A tyrosine on a helix, with an isoleucine next door, is the landmark of this site on an SCP2 domain-containing protein from Parvularculaceae. The site also offers methionines and a run of arginines, so a binder meets both greasy and positively charged surface.

The target sequence: MEELLAQAGDYFRRRFDGVIRIEIDNASSAIWVDGRTEPPVVSMQAPENVSSDFCLWRTSSNTLTRILSPETRRLEGAYIAGRLAISGDMAVMSRLEIGEE

The starting design, a 92-residue helical minibinder: MLEEELKEVLEEFIDEIIENGKIKISKEKRKKAVDRLVKRVKDENDGDEEDIKKAIKKLKKFKDNYVNGKNPEPVKWIKKFLLKEIYKEAKK

Co-folded model of the target and the binder:
Amino acid sequence: MEELLAQAGDYFRRRFDGVIRIEIDNASSAIWVDGRTEPPVVSMQAPENVSSDFCLWRTSSNTLTRILSPETRRLEGAYIAGRLAISGDMAVMSRLEIGEE
Amino acid sequence: MLEEELKEVLEEFIDEIIENGKIKISKEKRKKAVDRLVKRVKDENDGDEEDIKKAIKKLKKFKDNYVNGKNPEPVKWIKKFLLKEIYKEAKK
Repeated sequence: MEELLAQAGDYFRRRFDGVIRIEIDNASSAIWVDGRTEPPVVSMQAPENVSSDFCLWRTSSNTLTRILSPETRRLEGAYIAGRLAISGDMAVMSRLEIGEE
Repeated sequence: MLEEELKEVLEEFIDEIIENGKIKISKEKRKKAVDRLVKRVKDENDGDEEDIKKAIKKLKKFKDNYVNGKNPEPVKWIKKFLLKEIYKEAKK
């Protein structure tokens, strides 16, 4: 979990005006990414005043590790193949700026 | 065979994006963009045939929505992903 938190902190660098909750298969805790600030705040605790329809990610630990890797851009591939499930406030996804952008 | 199906759905989706956006791109550069996207989808899924089949199915659904004038959030996001590759090739 600590490694994934650190990876997420490096991955989410720019404000995206929303909140993502990342649920990891077989994990007891979720990762929250609060993109209402810059840089986004990554935590295992839910941020304050979160809409009930936040952007929800569901995936495996292995898939998440590959998404968050700085050397690869596996987000879109994981989603279209179904290894990453996204629901809730999906408008967040179009506002993300990942990698060298 | 599976790679050809992936290439075909990406070509169809990209052609609609190019037409609707009136994007200026040569046939050679458009082919390169498609080839890069095919490679990227395959690489991001480690060549796994079941994952690529699922990807083809989802891309077909998004393309059909786009062609029919529907633009739900998943389609908006995936269109943006495809458009980035188109512009990368067009700028060369």

Every structure and binding outcome here is a computational estimate, and none has been measured.

That tyrosine is the target's Y79, and its neighbor is I80. The binder's third and fourth helices cover them, while its second helix and the following loop face the target's R66, R73, R74 and R83. Every edit is to the binder, and each mutant is built on, and compared with, the best design so far.

What do the aromatic edits N45W+K58F+P74Y do? Predicted affinity decreases. On helix 2, W45 spreads over the target around R66 and R74 but gives up a hydrogen bond to R83. On helix 3, F58 trades a hydrogen bond to the target's Y79 backbone for packing, while Y74 on helix 4 finds no new partners. The added bulk may not repay the lost bonds.

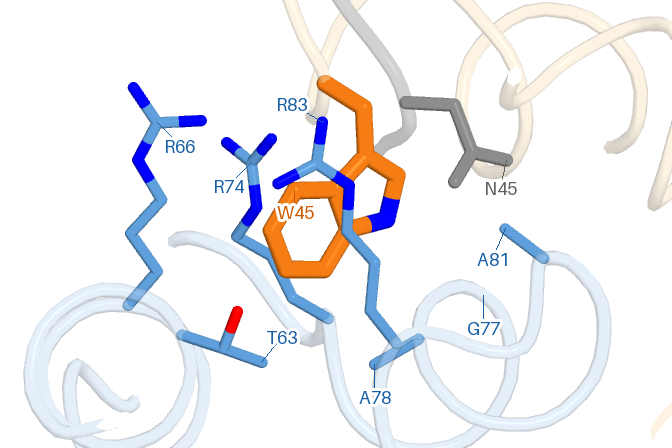
N45W near target R66, R74 and R83, with the old side chain gray, the new one orange and target residues blue. Only one of the repeated predictions is pictured each time, with dashes for its possible hydrogen bonds; only those that persist from model to model count as bonds in the text.

How does L59S+P74M+F81Y fare? Predicted binding is greatly reduced, and the binder has no reliable placement. The original side chains lie against the target's I80, Y79, M90 and E76. A small, polar serine at 59 plausibly uncovers I80, though the edits cannot be separated.

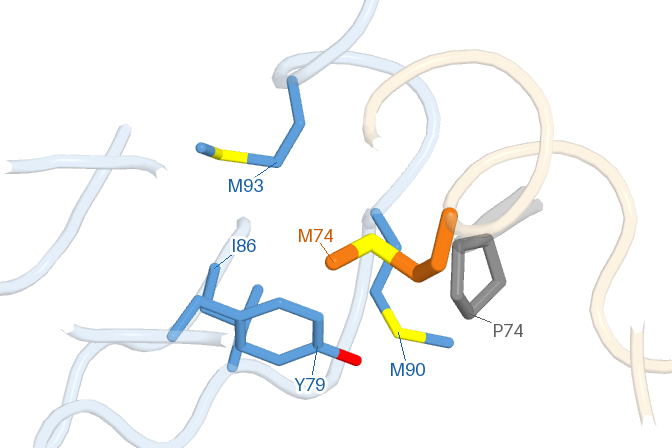
P74M beside target Y79 and M90.

What about D46W+W77V+K80N? The calculation strongly disfavors it, leaving the complex uncertain. The edits remove a loop aspartate paired with target R66 and R74, a lysine bonded to the target's S94 backbone, and a tryptophan nestled among its L75, Y79, I86 and M93. Any of these losses could matter.

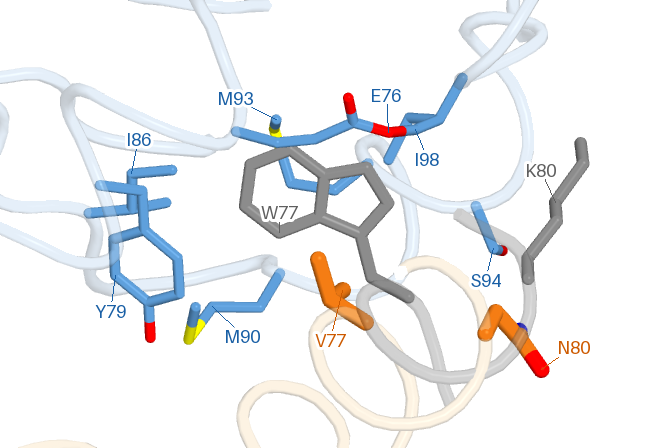
W77V and K80N with target Y79, I86, M93 and S94.

Does the greasier A55V+E73M+P74F help? No, predicted affinity drops sharply, with no dependable structure to inspect. Beforehand, binder A55 touches target I80, and E73 and P74 touch target M90. The new side chains may not fit those spaces.

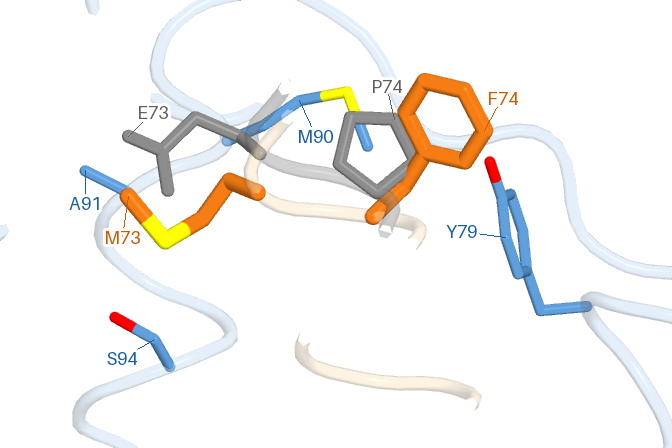
E73M and P74F with target Y79, M90 and A91.

What happens with D46H+K54E+I78T? It is heavily disfavored, and its docking is unresolved. The loop again loses its negative charge, the residue beside target A81 reverses charge, and threonine offers less hydrophobic surface for target Y79 and I80. Each is a possible cause.

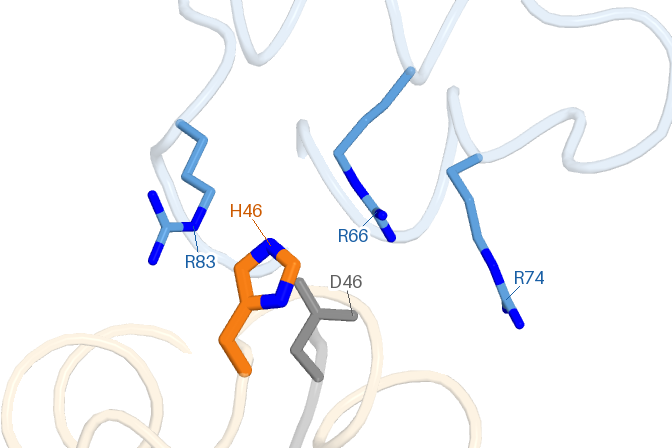
D46H among target R66, R74 and R83.

And E44L+K76G+K84Q? Predicted binding falls steeply, and no trustworthy arrangement emerges. Binder E44 hydrogen-bonds to the target's G77 backbone, which a leucine side chain cannot do. The lysines have little contact to lose, but glycine may loosen helix 4.

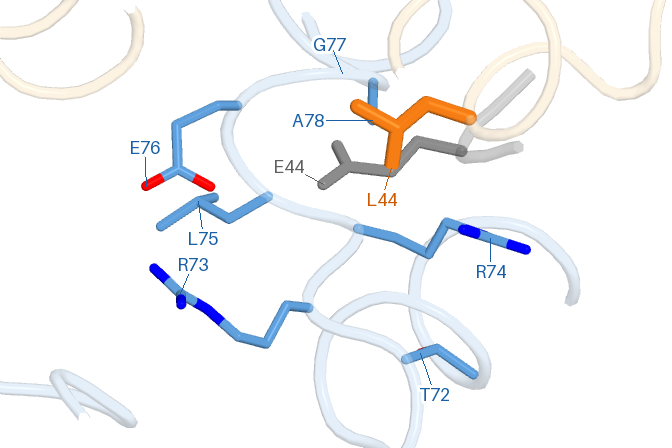
E44L with target R73, R74, E76 and G77.

Where does D51Q+A55R+P74Y lead? To a large decrease in predicted affinity, with the binder's position in doubt. Glutamine cannot keep the salt bridge from helix 3 to target R83, and arginine is probably too large for alanine's place against target I80.

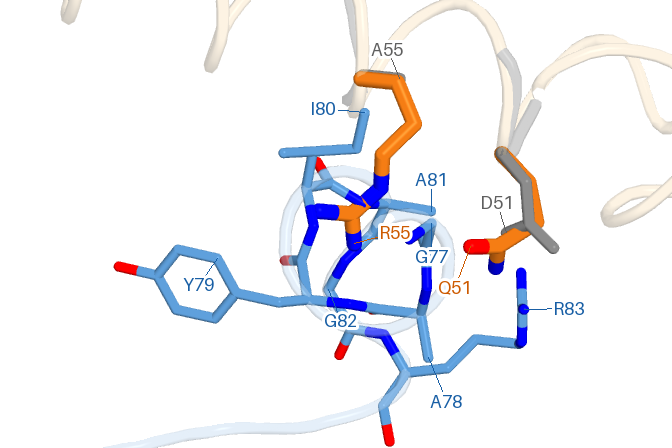
A55R and D51Q, laid onto the earlier design's pose, near target I80, A81 and R83.

What comes of M1S+K58M+F62L? Predicted binding is greatly improved, making this the best design so far. On helix 3, M58 stays against target I80 but drops the bond to the Y79 backbone. L62 only grazes target I80, where phenylalanine rested on Y79, and residue 1 has no lasting contact. Binder W77 gains a backbone hydrogen bond to target S94. Helix 4 may settle better, but the contacts do not readily explain so large a gain.

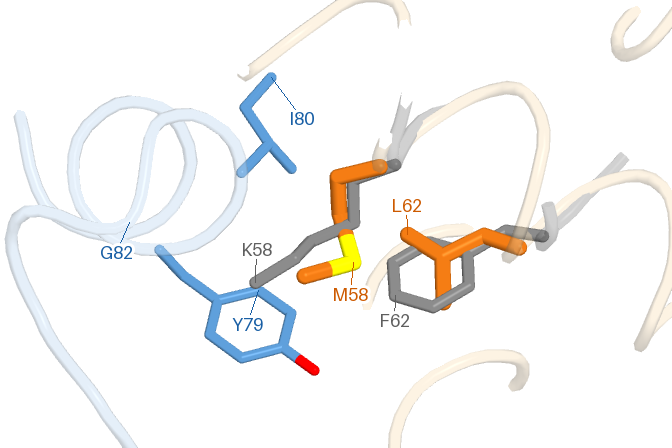
K58M and F62L beside target Y79 and I80.

How does G21E+E44M+M58R compare? Predicted affinity increases, and these edits are carried forward. M44 lies against target E76, where glutamate brought like charges together. R58 restores the bond to the target's Y79 backbone, adds one to the tyrosine itself, and rests along Y79 and I80. E21 on helix 1 stays clear of the target, so eased repulsion and the arginine's contacts are the likelier contributors.

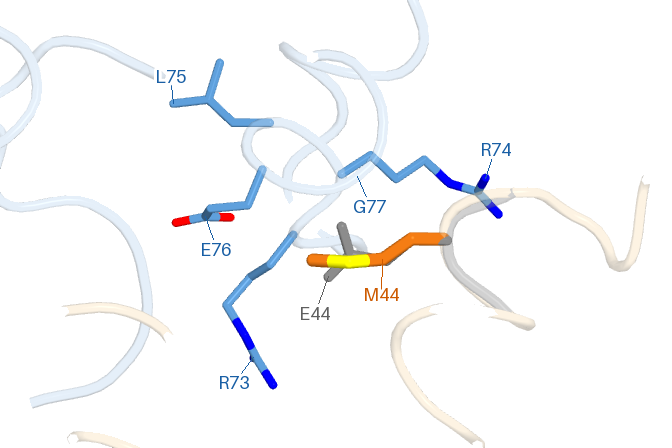
E44M with target R74, E76 and G77.

What is the effect of K31Q+P74K+K84R? It is strongly disfavored by the calculation. Q31 is off the interface, but K74 puts a charge against the target's Y79 and M90, and R84 presses on its similarly charged R73. Both look like poor matches, and binder V41 and R58 also lose packing on target I80 and Y79, respectively.

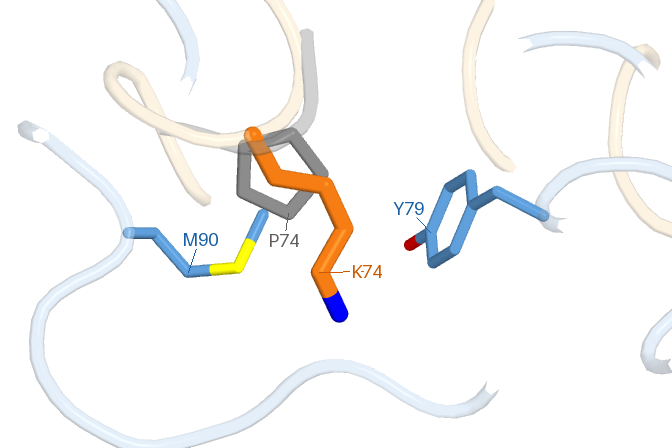
P74K beside target Y79 and M90.

Does I23V+D51F+P74A make a difference? Predicted binding is reduced. F51 leans on target R83 without the old salt bridge, A74 still meets target M90, and the loop residue V23 makes no lasting contact. Binder R58 also loosens its hold on target Y79, which may add to the cost.

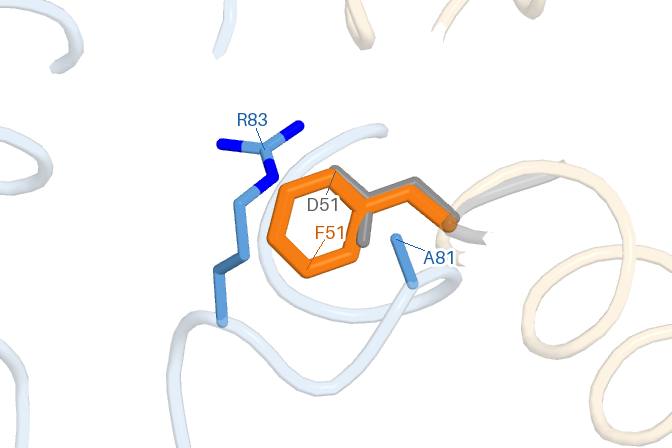
D51F with target A81 and R83.

How about L59E+E73F+K84R? Predicted affinity plunges, leaving no credible bound structure. A charge replaces the leucine against target I80, making this another polar edit at 59 in a poorly faring mutant. The ring introduced near target M90, or the returning R84, could share the blame.

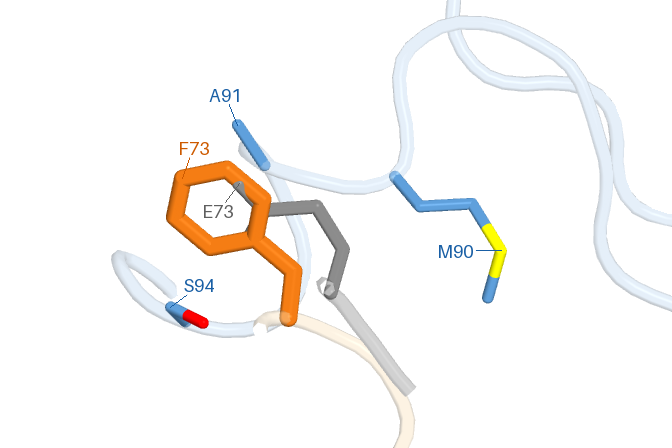
E73F near target M90, A91 and S94.

What does E11K+D51Y+R58K change? Predicted binding is essentially unchanged, so the edits are not kept. Y51 swaps the salt bridge for packing on target R83. K58 lies along target Y79 and I80 without arginine's hydrogen bonds, and K11 is off the interface. The effects may be small or may cancel.

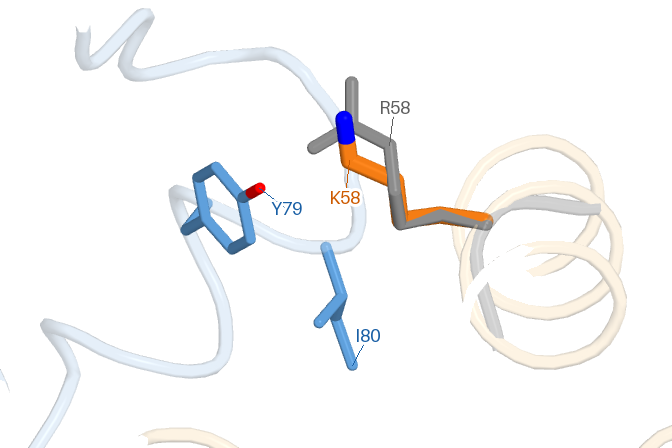
R58K beside target Y79 and I80.

What if the aromatics move, as in R40W+R58Y+W77V? Predicted affinity decreases, and the binder shifts on the target. W40 on helix 2 reaches target E76 and I80, while Y58 moves its packing to target A81 and G82. V77 loses tryptophan's contacts with target L75, E76, I86 and S94, suggesting that valine underfills this patch.

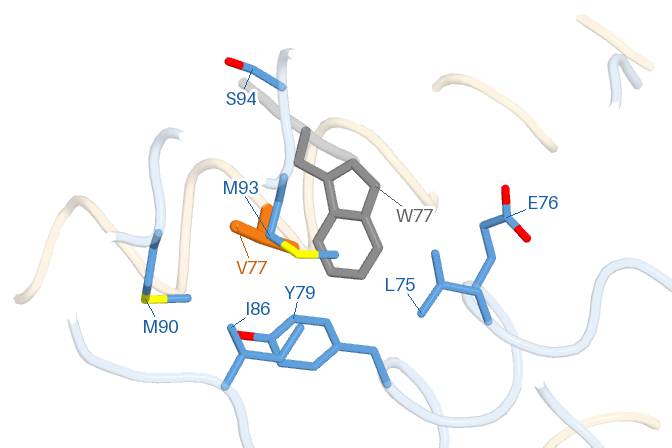
W77V among target L75, Y79, I86 and M93.

How is D46E+R58K+F81P received? The calculation disfavors it by a wide margin. E46 keeps the salt bridges to target R66 and R74, and K58 behaves as it did in the neutral mutant above. That leaves P81 as the main suspect: it loses the contact with target E76, and proline tends to break helices.

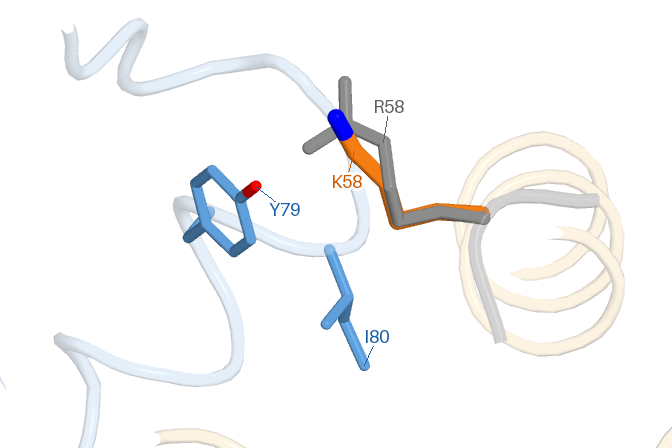
R58K with target Y79 and I80.

What follows from M44A+N45A+W77Y? Predicted affinity holds about level, and the best design so far stays. A44 touches only target G77, A45 bonds to target R83 through its backbone, and Y77 keeps target Y79 and M93 but loses L75 and I86. New salt bridges, from binder R40 to target E76 and binder D46 to target R83, may compensate.

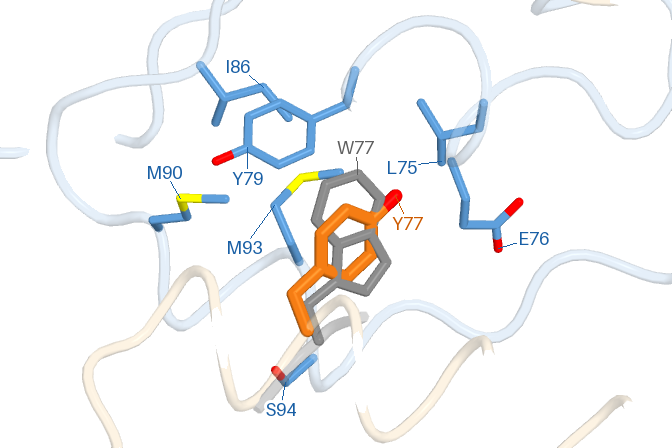
W77Y among target L75, Y79, I86 and M93.

Can helix 4 take P74A+I78Q+F81H? Predicted binding is reduced. A74 and H81 keep their partners, while Q78 exchanges packing on target E76, Y79 and I80 for a hydrogen bond to E76. Binder M44 also loses its backbone bonds. Hydrophobic cover at 78 seems worth more than the polar contact.

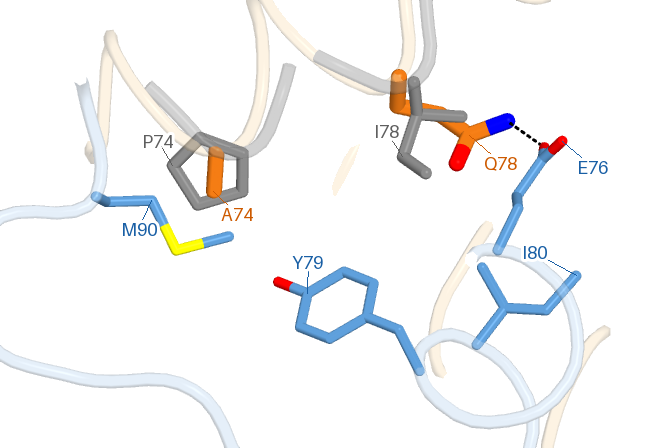
I78Q and P74A with target E76, Y79, I80 and M90.

What does N45A+D51Y+E73A bring? It is favored by the calculation and becomes the best design so far. Y51 lies across target A81, G82 and R83, A45 bonds to R83 through its backbone, and A73 retains target M90. Binder D43 gains salt bridges to target R66 and R74, as D46 loses its link to R66. N45A and D51Y each appeared in a neutral mutant, so the gain may come from their pairing, their different company, or E73A.

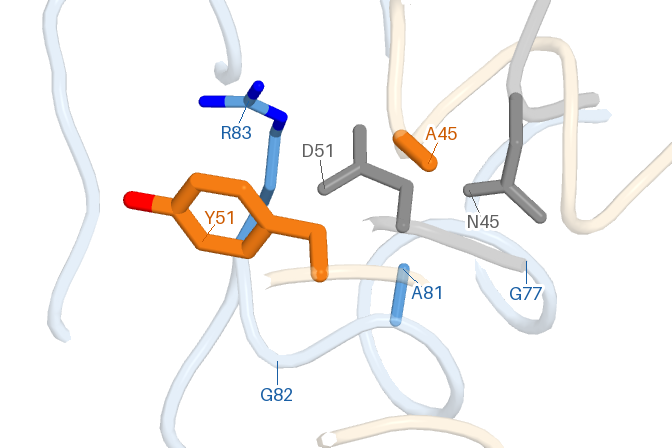
D51Y and N45A beside target A81, G82 and R83.

Do the conservative edits R58K+W77Y+F81W matter? Predicted binding stays about the same, and they are left behind. K58 matches arginine's contacts, and W81 still rests on target E76. Y77 reaches less of the target but keeps its E76, Y79, M93 and S94, which is apparently enough.

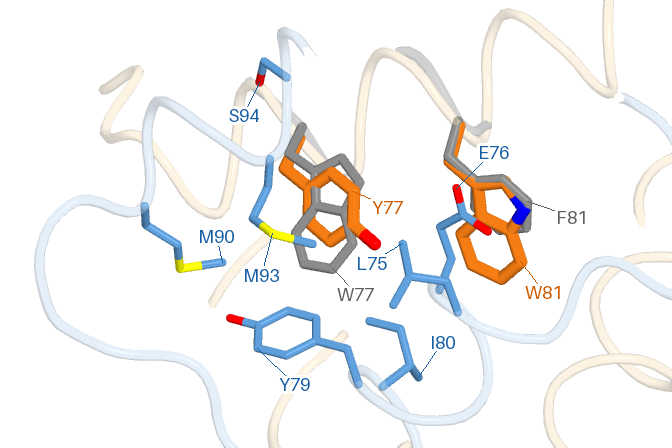
W77Y and F81W with target E76, Y79, M93 and S94.

The best design overall carries M1S+G21E+E44M+N45A+D51Y+K58R+F62L+E73A. Its predicted binding is far better than the starting design's, and its interface is modelled with confidence.

Its sequence: SLEEELKEVLEEFIDEIIENEKIKISKEKRKKAVDRLVKRVKDMADGDEEYIKKAIKRLKKLKDNYVNGKNPAPVKWIKKFLLKEIYKEAKK

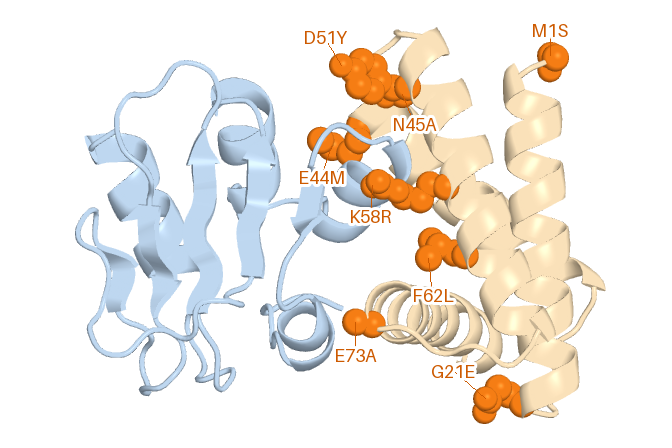
The whole final complex, with the target pale blue, the binder pale orange and side chains that differ from the start as orange spheres.

The predictions favor a binder that covers the target's Y79 and I80 with closely fitting hydrophobic side chains, here V41, A55, L59 and I78. Alongside them, position 58 suits a long, flexible side chain, especially arginine or lysine, which can both pack and reach the target's backbone. Position 77 suits an aromatic, tryptophan or tyrosine, against target Y79 and M93, with phenylalanine or tryptophan at 81 over target E76. Toward the target's arginines, the favored combination is an acid at 43, methionine at 44, alanine at 45 and tyrosine at 51.

Because the edits came in groups, the warnings are inferences. The calculation disfavors mutants with polar residues at 59 or 78, more bulk at 55, valine at 77, arginine at 84 near target R73, or a new glycine or proline in helix 4. The binder's existing P74 looks worth keeping, since every mutant that replaces it has lower predicted affinity.